# Designing a minibinder against protoporphyrinogen oxidase

A protein surface that mixes exposed backbone, nonpolar side chains and charges poses a problem of compensation. Binding strips water from all of them, so a partner has to replace lost hydrogen bonds, fit the nonpolar shapes and keep its own charges in tolerable surroundings. Here the surface belongs to protoporphyrinogen oxidase from Veillonella sp., and the partner is a minibinder of 73 residues.

Target sequence: DGVYAIDVVKSCNDSCGCQSTADHVIITTPPATYTQWFKDDAGFDFLRSMEQSSCAIAIMSFDKSNFDGDLKGSGLLITRNTNTPLTACTILNQKWPQTTPDDKVVLRVFIGKPGNDVVERLSEEELSELAVKEIQHIMGFSVKPEWVRINRLIHCMPQYNVGHRAGIKAVREHVAEHYPNLHLIGTPFDGIGIPDGVKQAKELVEKLVNDK

Starting binder: GDYDEVVYWFDDDDGVDLDDLDLDDYYIRMIDFDDDGERLYLLYDKDDDLVGLLEETLDDDGEEVTQYYEAPN

Folding the sequences together gives this model.
Amino acid sequence: DGVYAIDVVKSCNDSCGCQSTADHVIITTPPATYTQWFKDDAGFDFLRSMEQSSCAIAIMSFDKSNFDGDLKGSGLLITRNTNTPLTACTILNQKWPQTTPDDKVVLRVFIGKPGNDVVERLSEEELSELAVKEIQHIMGFSVKPEWVRINRLIHCMPQYNVGHRAGIKAVREHVAEHYPNLHLIGTPFDGIGIPDGVKQAKELVEKLVNDK
Amino acid sequence: GDYDEVVYWFDDDDGVDLDDLDLDDYYIRMIDFDDDGERLYLLYDKDDDLVGLLEETLDDDGEEVTQYYEAPN
């Protein structure tokens, strides 16, 4: 009837429980957190099947005087058929020279391919050594970095399979039909060609206010 | 060395109109995201070959700008 019952379980003991009601429920968390609540509803199967991948970003700084002139271009893409876990590199000092020191080469190296677990499995030190070894090999230099910084994103980068937009459209239609006033926004619903999360939230709030 | 040809992208006006690219035909993987609204995606075709890089950014007026860079053959 457009009213949702929400069970709250306190961590103090197993006998704790609260139920409250709401006219609208907005869920912004990753699908894995909520699709189990609808495990008997095949309309959520698309969301349940989505994978989120891991990625690591290695930022590396080098003394520019150790290079024989500029590297070519502003970055490179690494094909899937190349035997390396690296996927891309941005040459930050050449793409955005105003953001880096004039005497440094600064690389932003992306690590992680679907189905490859090096980002989850390796330590930060091991990832750093891997990234340096691989990028030196790919770009053909032996200069060692002055420093490397690793940022790791585990199971939180969306992976959009062929047919993603159509799948999301079908989920939205199913939810609108069977779960009035349940609103799903966030990562699988934003991205390329889909309004970002902030825009989605603003549009939803405006719709709810105007409908009253 | 003997590496595959790489894509070098430059700040130029060679962006592809997003309306002309049917994104449902591609396997798309986000590889970067920052608070300034920049997002980077790798696109792979149905044969798992890398076809390009999409870059979503915001212009000075806060409007979304999308640029597409084709991978080398």
């Amino acid at each position: 009837d457009g009213v949702y019952a929400i069970d709250v379980v306190k961590s103090c003991n197993d006998s704790c429980g609260c139920q409250s009601t709401a006219d609208h429920v907005i869920i912004t968390t990753p699908p894995a957190t909520y699709t189990q609540w609808f495990k008997d509803d095949a309309g959520f199967d698309f969301l349940r099947s989505m994978e989120q991948s891991s990625c690591a970003i290695a930022i590396m700084s080098f003394d520019k005087s150790n290079f024989d002139g500029d590297l070519k271009g502003s970055g490179l893409l690494i094909t899937r058929n190349t035997n390396t876990p690296l996927t891309a590199c941005t040459i930050l000092n050449q793409k955005w020279p105003q953001t880096t020191p004039d005497d440094k080469v600064v690389l932003r190296v992306f690590i992680g391919k679907p189905g490859n677990d090096v980002v989850e499995r390796l330590s930060e030190e091991e990832l750093s050594e891997l990234a340096v070894k691989e990028i030196q090999h790919i770009m053909g230099f032996s200069v060692k970095p002055e420093w490397v910084r690793i940022n790791r994103l585990i199971h939180c980068m969306p992976q959009y399979n062929v047919g993603h937009r159509a799948g999301i459209k079908a989920v939205r239609e199913h939810v609108a039909e069977h779960y009035p006033n349940l609103h799903l926004i966030g990562t699988p619903f934003d991205g390329i060609g889909i309004p970002d999360g902030v825009k989605q939230a603003k549009e939803l709030v405006e719709k709810l206010v105007n409908d009253k | 060395g003997d590496y595959d040809e790489v894509v070098y992208w430059f700040d130029d006006d060679d962006g592809v109109d997003l309306d002309d690219l049917d994104l449902d035909d591609y396997y798309i993987r986000m590889i970067d995201f920052d608070d300034d609204g920049e997002r980077l995606y790798l696109l792979y075709d149905k044969d798992d070959d890398l076809v390009g890089l999409l870059e979503e950014t915001l212009d000075d007026d806060g409007e979304e700008v999308t640029q597409y860079y084709e991978a080398p053959n």

Every structure and binding outcome below comes from prediction, and nothing has been measured. The starting binder cannot be placed on the target with confidence. Each mutant is made from the running best and compared with it.

## The first strand and the loop before it

E5R+F10Y ranks better, and the binder now settles into a defined pose. Its Arg5, in the opening loop, lies against the target's Thr79, while Tyr10, in the first strand, only grazes Gly73 and Ser74. One substitution reverses a charge on a very acidic binder and the other adds a hydroxyl, but with no earlier pose to compare, neither can be given the credit. Both pass into the running best.

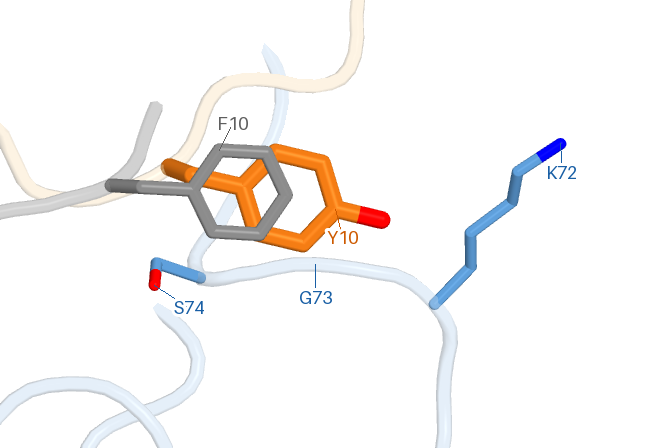
F10Y near the target's Lys72, Gly73 and Ser74, with the old side chain in gray, the new one in orange and target residues in blue. Only one of the repeated predictions is pictured each time, with dashes for its possible hydrogen bonds; the text goes by what most predictions agree on, which may be fewer bonds.

## The second and third strands

I28V is predicted to be harmless but no improvement. In the binder's second strand, Ile28 forms a backbone hydrogen bond with the target's Tyr160 and touches both that residue and Ile192. The shorter valine keeps the Tyr160 interactions and loses Ile192, while new contacts appear elsewhere, including binder Val7 against target Leu76. These shifts may offset one another. The running best is unchanged.

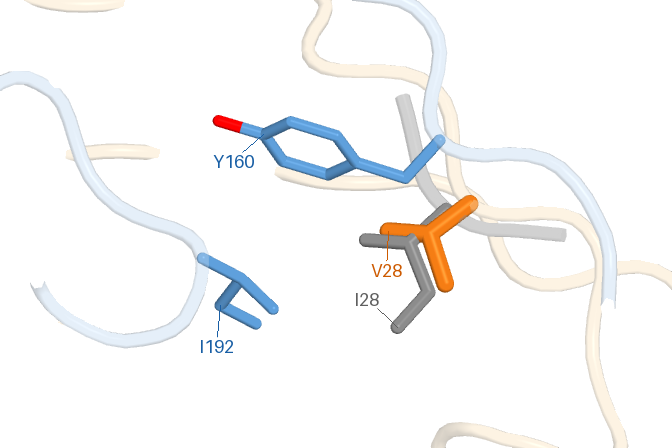
I28V beside the target's Tyr160 and Ile192.

L40Q+D47P ranks worse and leaves the pose uncertain. The binder's Leu40, in the third strand, had rested on the target's Phe110, whereas Asp47, in a loop, had no consistent partner. A polar amide is a poor replacement for leucine against an aromatic ring, although proline could also strain the loop. The pair is discarded.

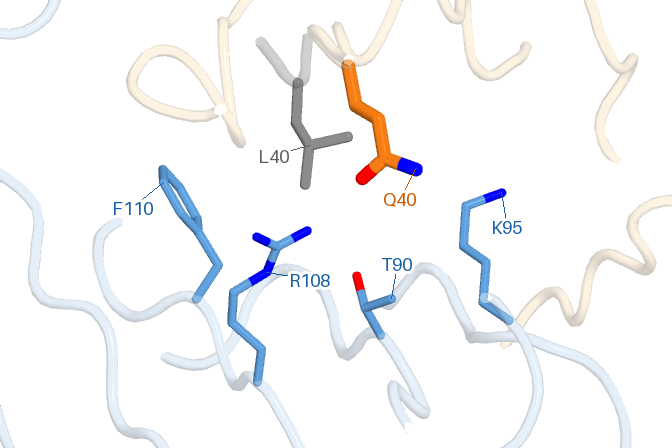
L40Q with the target's Thr90, Lys95, Arg108 and Phe110.

With E38L+Y44K, the modelled interface deteriorates, and again no reliable pose remains. Both positions are in the binder's third strand, where Glu38 had formed a salt bridge with the target's Arg108 and Tyr44 had lain against Arg80. Leucine cannot pair with a charge, and lysine would bring a positive charge toward another. Either could account for the result, and neither is kept.

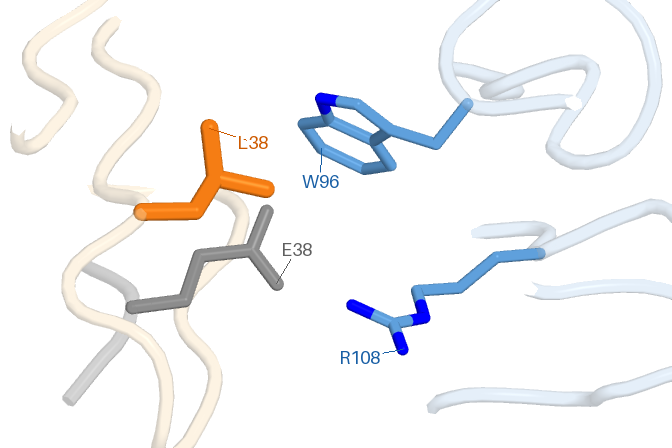
E38L near the target's Trp96 and Arg108.

M30Q leaves the ranking about level and is not adopted. Like methionine, glutamine at this second-strand position contacts the target's Met157 and Pro158 and keeps the backbone hydrogen bond to Pro158. A flexible side chain of similar length seems sufficient. Elsewhere, binder Tyr3 loses a hydrogen bond to target Glu134 and binder Asp48 loses contact with Arg80, at no evident cost.

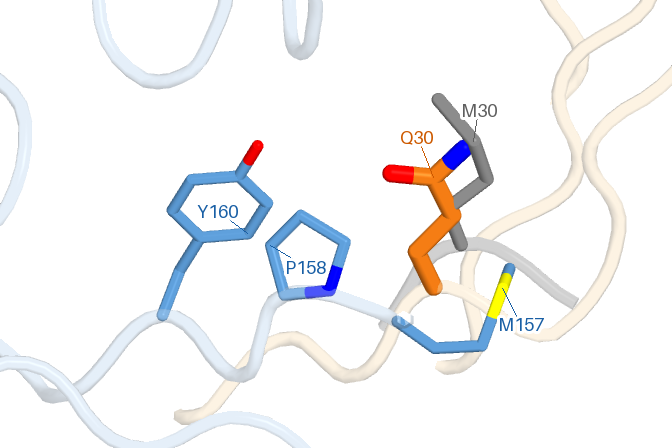
M30Q alongside the target's Met157, Pro158 and Tyr160.

## The amino-terminal segment and the edge of the second strand

Y3S+Y10Q is predicted to be harmful, and the binder can no longer be placed reliably. Its Tyr3, in the opening loop, had covered the target's Thr82, Asn83, Thr84, His137 and Ile138 and hydrogen-bonded to Glu134. Serine is too small to span that patch. The first-strand Tyr10 had made only light contact, but its ring might support the binder's own fold, so the blame cannot be assigned. Both tyrosines stay.

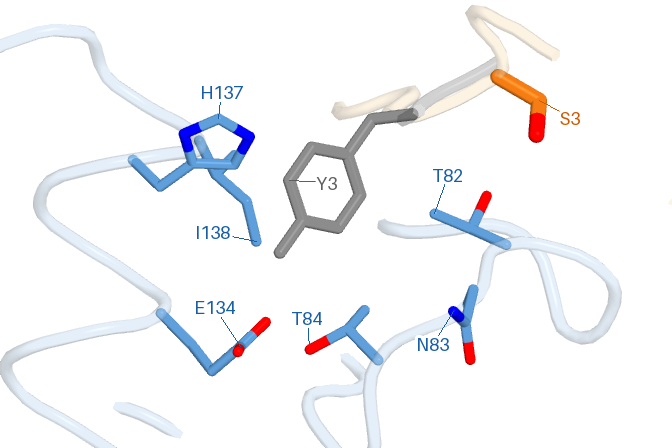
Y3S, with the mutant laid onto the earlier design's pose, by the target's Thr82, Asn83, Thr84, Glu134, His137 and Ile138.

The modelled interface improves with Y27E+I28V, which becomes the running best. In the binder's second strand, Tyr27 had touched the target's Arg80, Gln159, Tyr160 and Asn161. Glu27 covers less surface, but it keeps the hydrogen bond to Gln159 and adds a salt bridge with Arg80. Val28 holds on to Tyr160 and, this time, Ile192. Since I28V alone was neutral, the glutamate is the likelier source of the gain, though the two may cooperate.

The mutant gains even though binder Arg29 loses a hydrogen bond to target Ser53 and moves close to the like-charged Arg80. The new carboxylate may soften that repulsion.

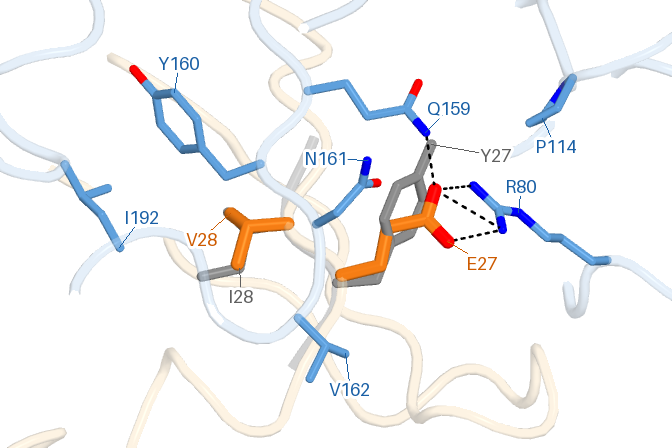
Y27E+I28V among the target's Arg80, Pro114, Gln159, Tyr160, Asn161, Val162 and Ile192.

V6G is predicted to be helpful and is carried forward. In the loop just before the binder's first strand, Val6 had used its backbone to hydrogen-bond to the target's Thr79. Gly6 pairs with the backbone of Thr79 itself and also bonds to Thr82. Glycine can adopt angles that a branched residue cannot, which plausibly lets the two main chains align.

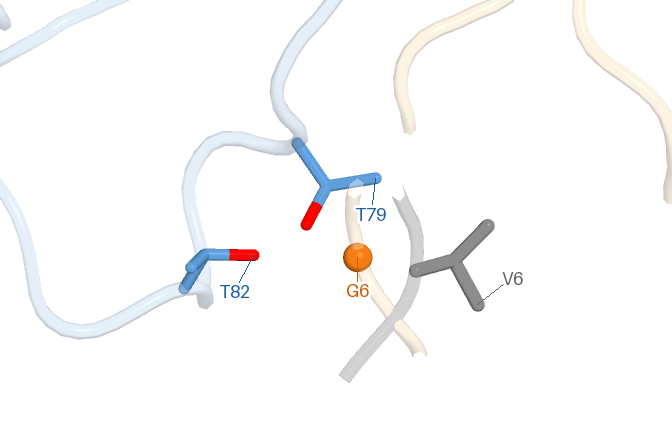
V6G next to the target's Thr79 and Thr82.

D25E makes no appreciable difference to the ranking. In this binder loop, aspartate and glutamate alike only brush the target's Val162. The extra methylene preserves the charge and finds no new partner, so Asp25 remains.

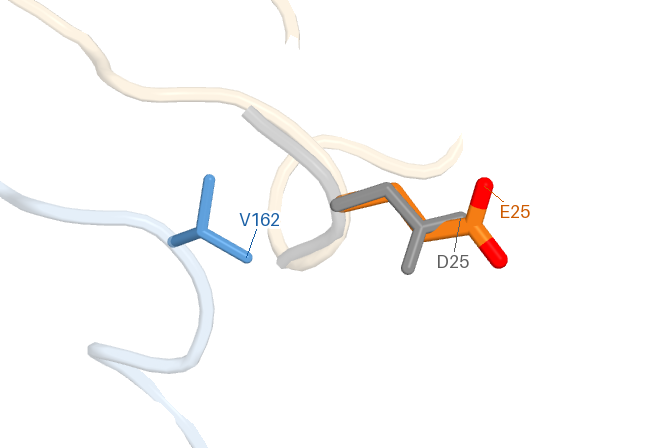
D25E near the target's Val162.

## Around the target's Ile192 and Gly193

Y44R+E56P ranks far worse, with no dependable pose, and is dropped. The binder's Glu56, in the fourth strand, had touched the target's Ile192 and hydrogen-bonded to the backbone of Gly193. Proline cannot make that side-chain bond, and it lacks the amide hydrogen used in strand pairing. Meanwhile, arginine replaces the third-strand tyrosine that lay against target Arg80. Both mutants with a positive residue at position 44 have fared poorly, which is consistent with repulsion, but each carries another suspect substitution.

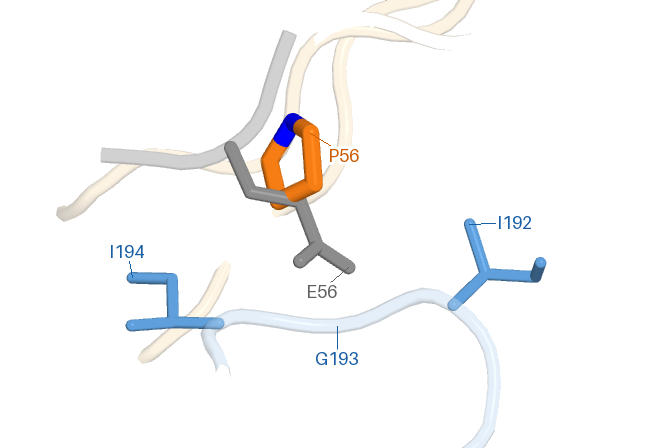
E56P by the target's Ile192, Gly193 and Ile194.

Y10V+E56K is predicted to be harmful, although a pose survives. By now the binder's Tyr10 pairs with the backbone of the target's Ser74 and Gly75 and lies along the stretch from Ser74 to Leu77. Valine keeps the pairing but no longer packs against Ser74 or Leu76. Lys56 still reaches Ile192 but loses the bond to Gly193, perhaps because an amine cannot accept a hydrogen bond as a carboxylate does. Either loss could matter, and the mutant is set aside.

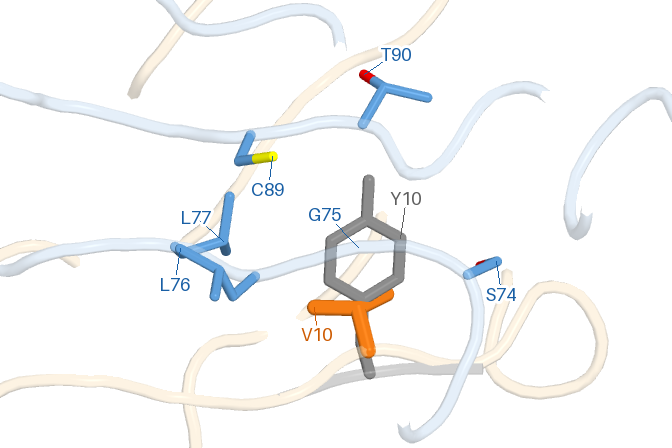
Y10V with the target's Ser74, Gly75, Leu76, Leu77, Cys89 and Thr90.

D47N+E64L ranks about the same and is not retained. The binder's loop position 47 has no lasting target contact with either side chain. In the fifth strand, Glu64 skims the target's Gly193, and leucine merely skims Ile194 instead. Removing these charges seems to matter little at the margin of the interface.

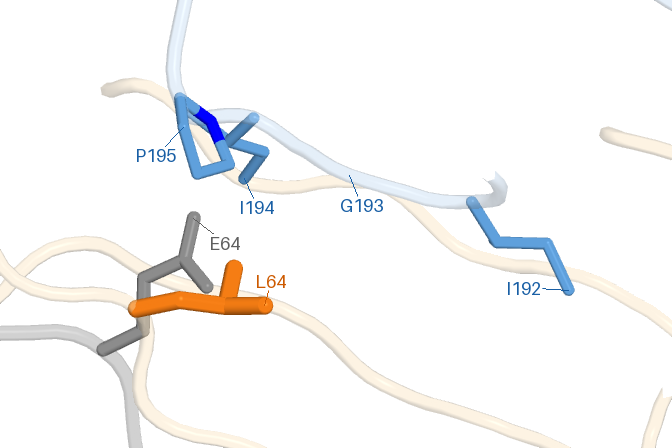
E64L near the target's Ile192, Gly193, Ile194 and Pro195.

## The Arg108 patch and the first-strand side of the site

D32H ranks better and joins the running best. In the binder's second strand, Asp32 had contacted the target's Ile57 and Phe110 and formed a salt bridge with Arg108. Histidine keeps both nonpolar neighbors and hydrogen-bonds to Arg108 instead. Its ring probably suits this partly nonpolar patch better than a carboxylate, which is costly to remove from water, and binder Glu38 still supplies a countercharge. Binder Asp11, Asp12 and Phe33 also gain contacts with target Gly73, Lys95 and Leu153, respectively.

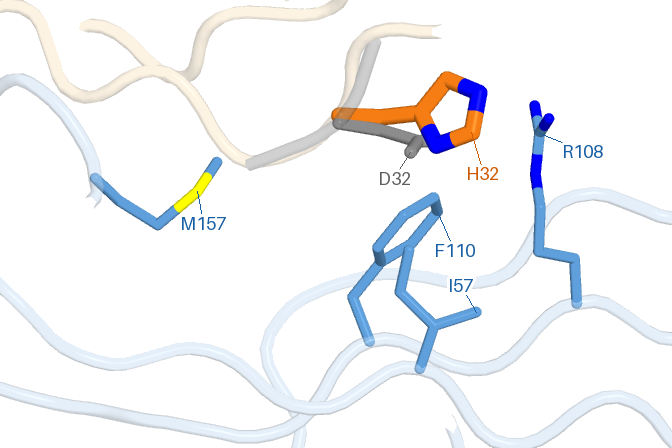
D32H among the target's Ile57, Arg108, Phe110 and Met157.

With Y8L+E38R, the modelled interface deteriorates sharply. In the binder's first strand, Leu8 keeps the backbone pairing with the target's Leu77 but loses the tyrosine's contact with Thr79. In the third strand, Arg38 lies against Trp96, and the salt bridge to Arg108 is gone. Farther away, binder Phe33 leaves Leu153 and Met157, and binder Tyr69 loses its hydrogen bond to Lys95. The charge reversal is a plausible cause, in keeping with the earlier mutant lacking Glu38, but neither tests that position alone. The pair is rejected.

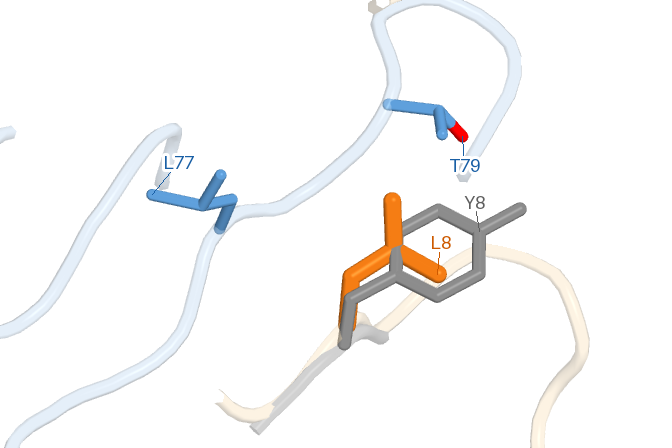
Y8L beside the target's Leu77 and Thr79.

R5N+L18T is predicted to be harmless, with no gain, so the running best stands. Both positions lie in binder loops. Arg5 by now only grazes the target's Thr82, and Asn5, Leu18 and Thr18 have no steady partner. Contacts from binder Asp12 to Lys95 and from Val28 to Ile192 lapse without a clear penalty. Whatever arginine may have contributed at first, it appears dispensable here.

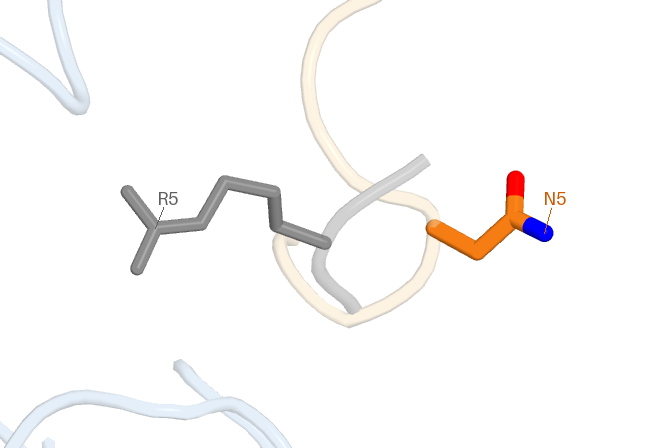
R5N, with the old binder laid onto the new pose and no target residue close enough to be drawn.

## The assembled interface

The best design overall carries E5R+V6G+F10Y+Y27E+I28V+D32H. It ranks far better than the start, and its predicted interface is confident.

Final binder: GDYDRGVYWYDDDDGVDLDDLDLDDYEVRMIHFDDDGERLYLLYDKDDDLVGLLEETLDDDGEEVTQYYEAPN

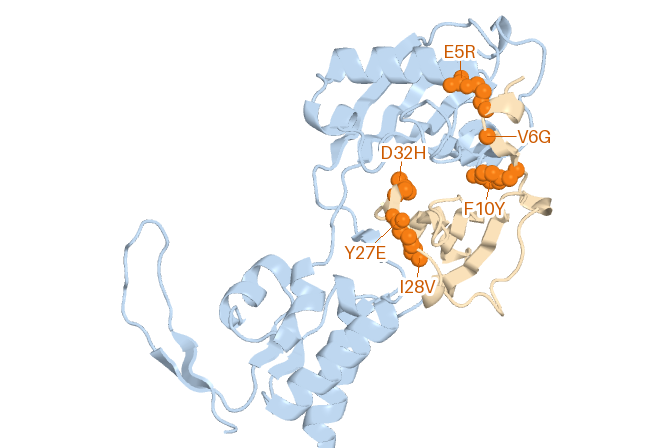
The whole final complex, with the target in pale blue, the binder in pale orange and side chains that differ from the start as orange spheres.

The predictions favor a binder that pairs with the target's backbone in two places. Binder positions 6, 8 and 10 run along the target's Ser74 to Thr79, with glycine preferred to valine at 6 and tyrosines retained at 8 and 10. Positions 28 and 30 pair with Tyr160 and Pro158, and they tolerate isoleucine or valine and methionine or glutamine, respectively.

Around this framework, the models favor histidine at 32 and leucine at 40 against the target's Phe110. They place glutamates at 27 and 38, facing Arg80 and Arg108, and at 56, bonding to the backbone of Gly193, with tyrosine at 44 against Arg80. The support for positions 27 and 40, and for keeping 8, 10, 38, 44 and 56, comes from paired substitutions and is therefore less certain.

The predictions argue against positive charges at 38, 44 or 56, proline within a strand, and trimming the aromatic side chains near the amino terminus. Peripheral positions such as 5, 18, 25 and 64 appear tolerant, but the substitutions tried there bring no further predicted gain in binding.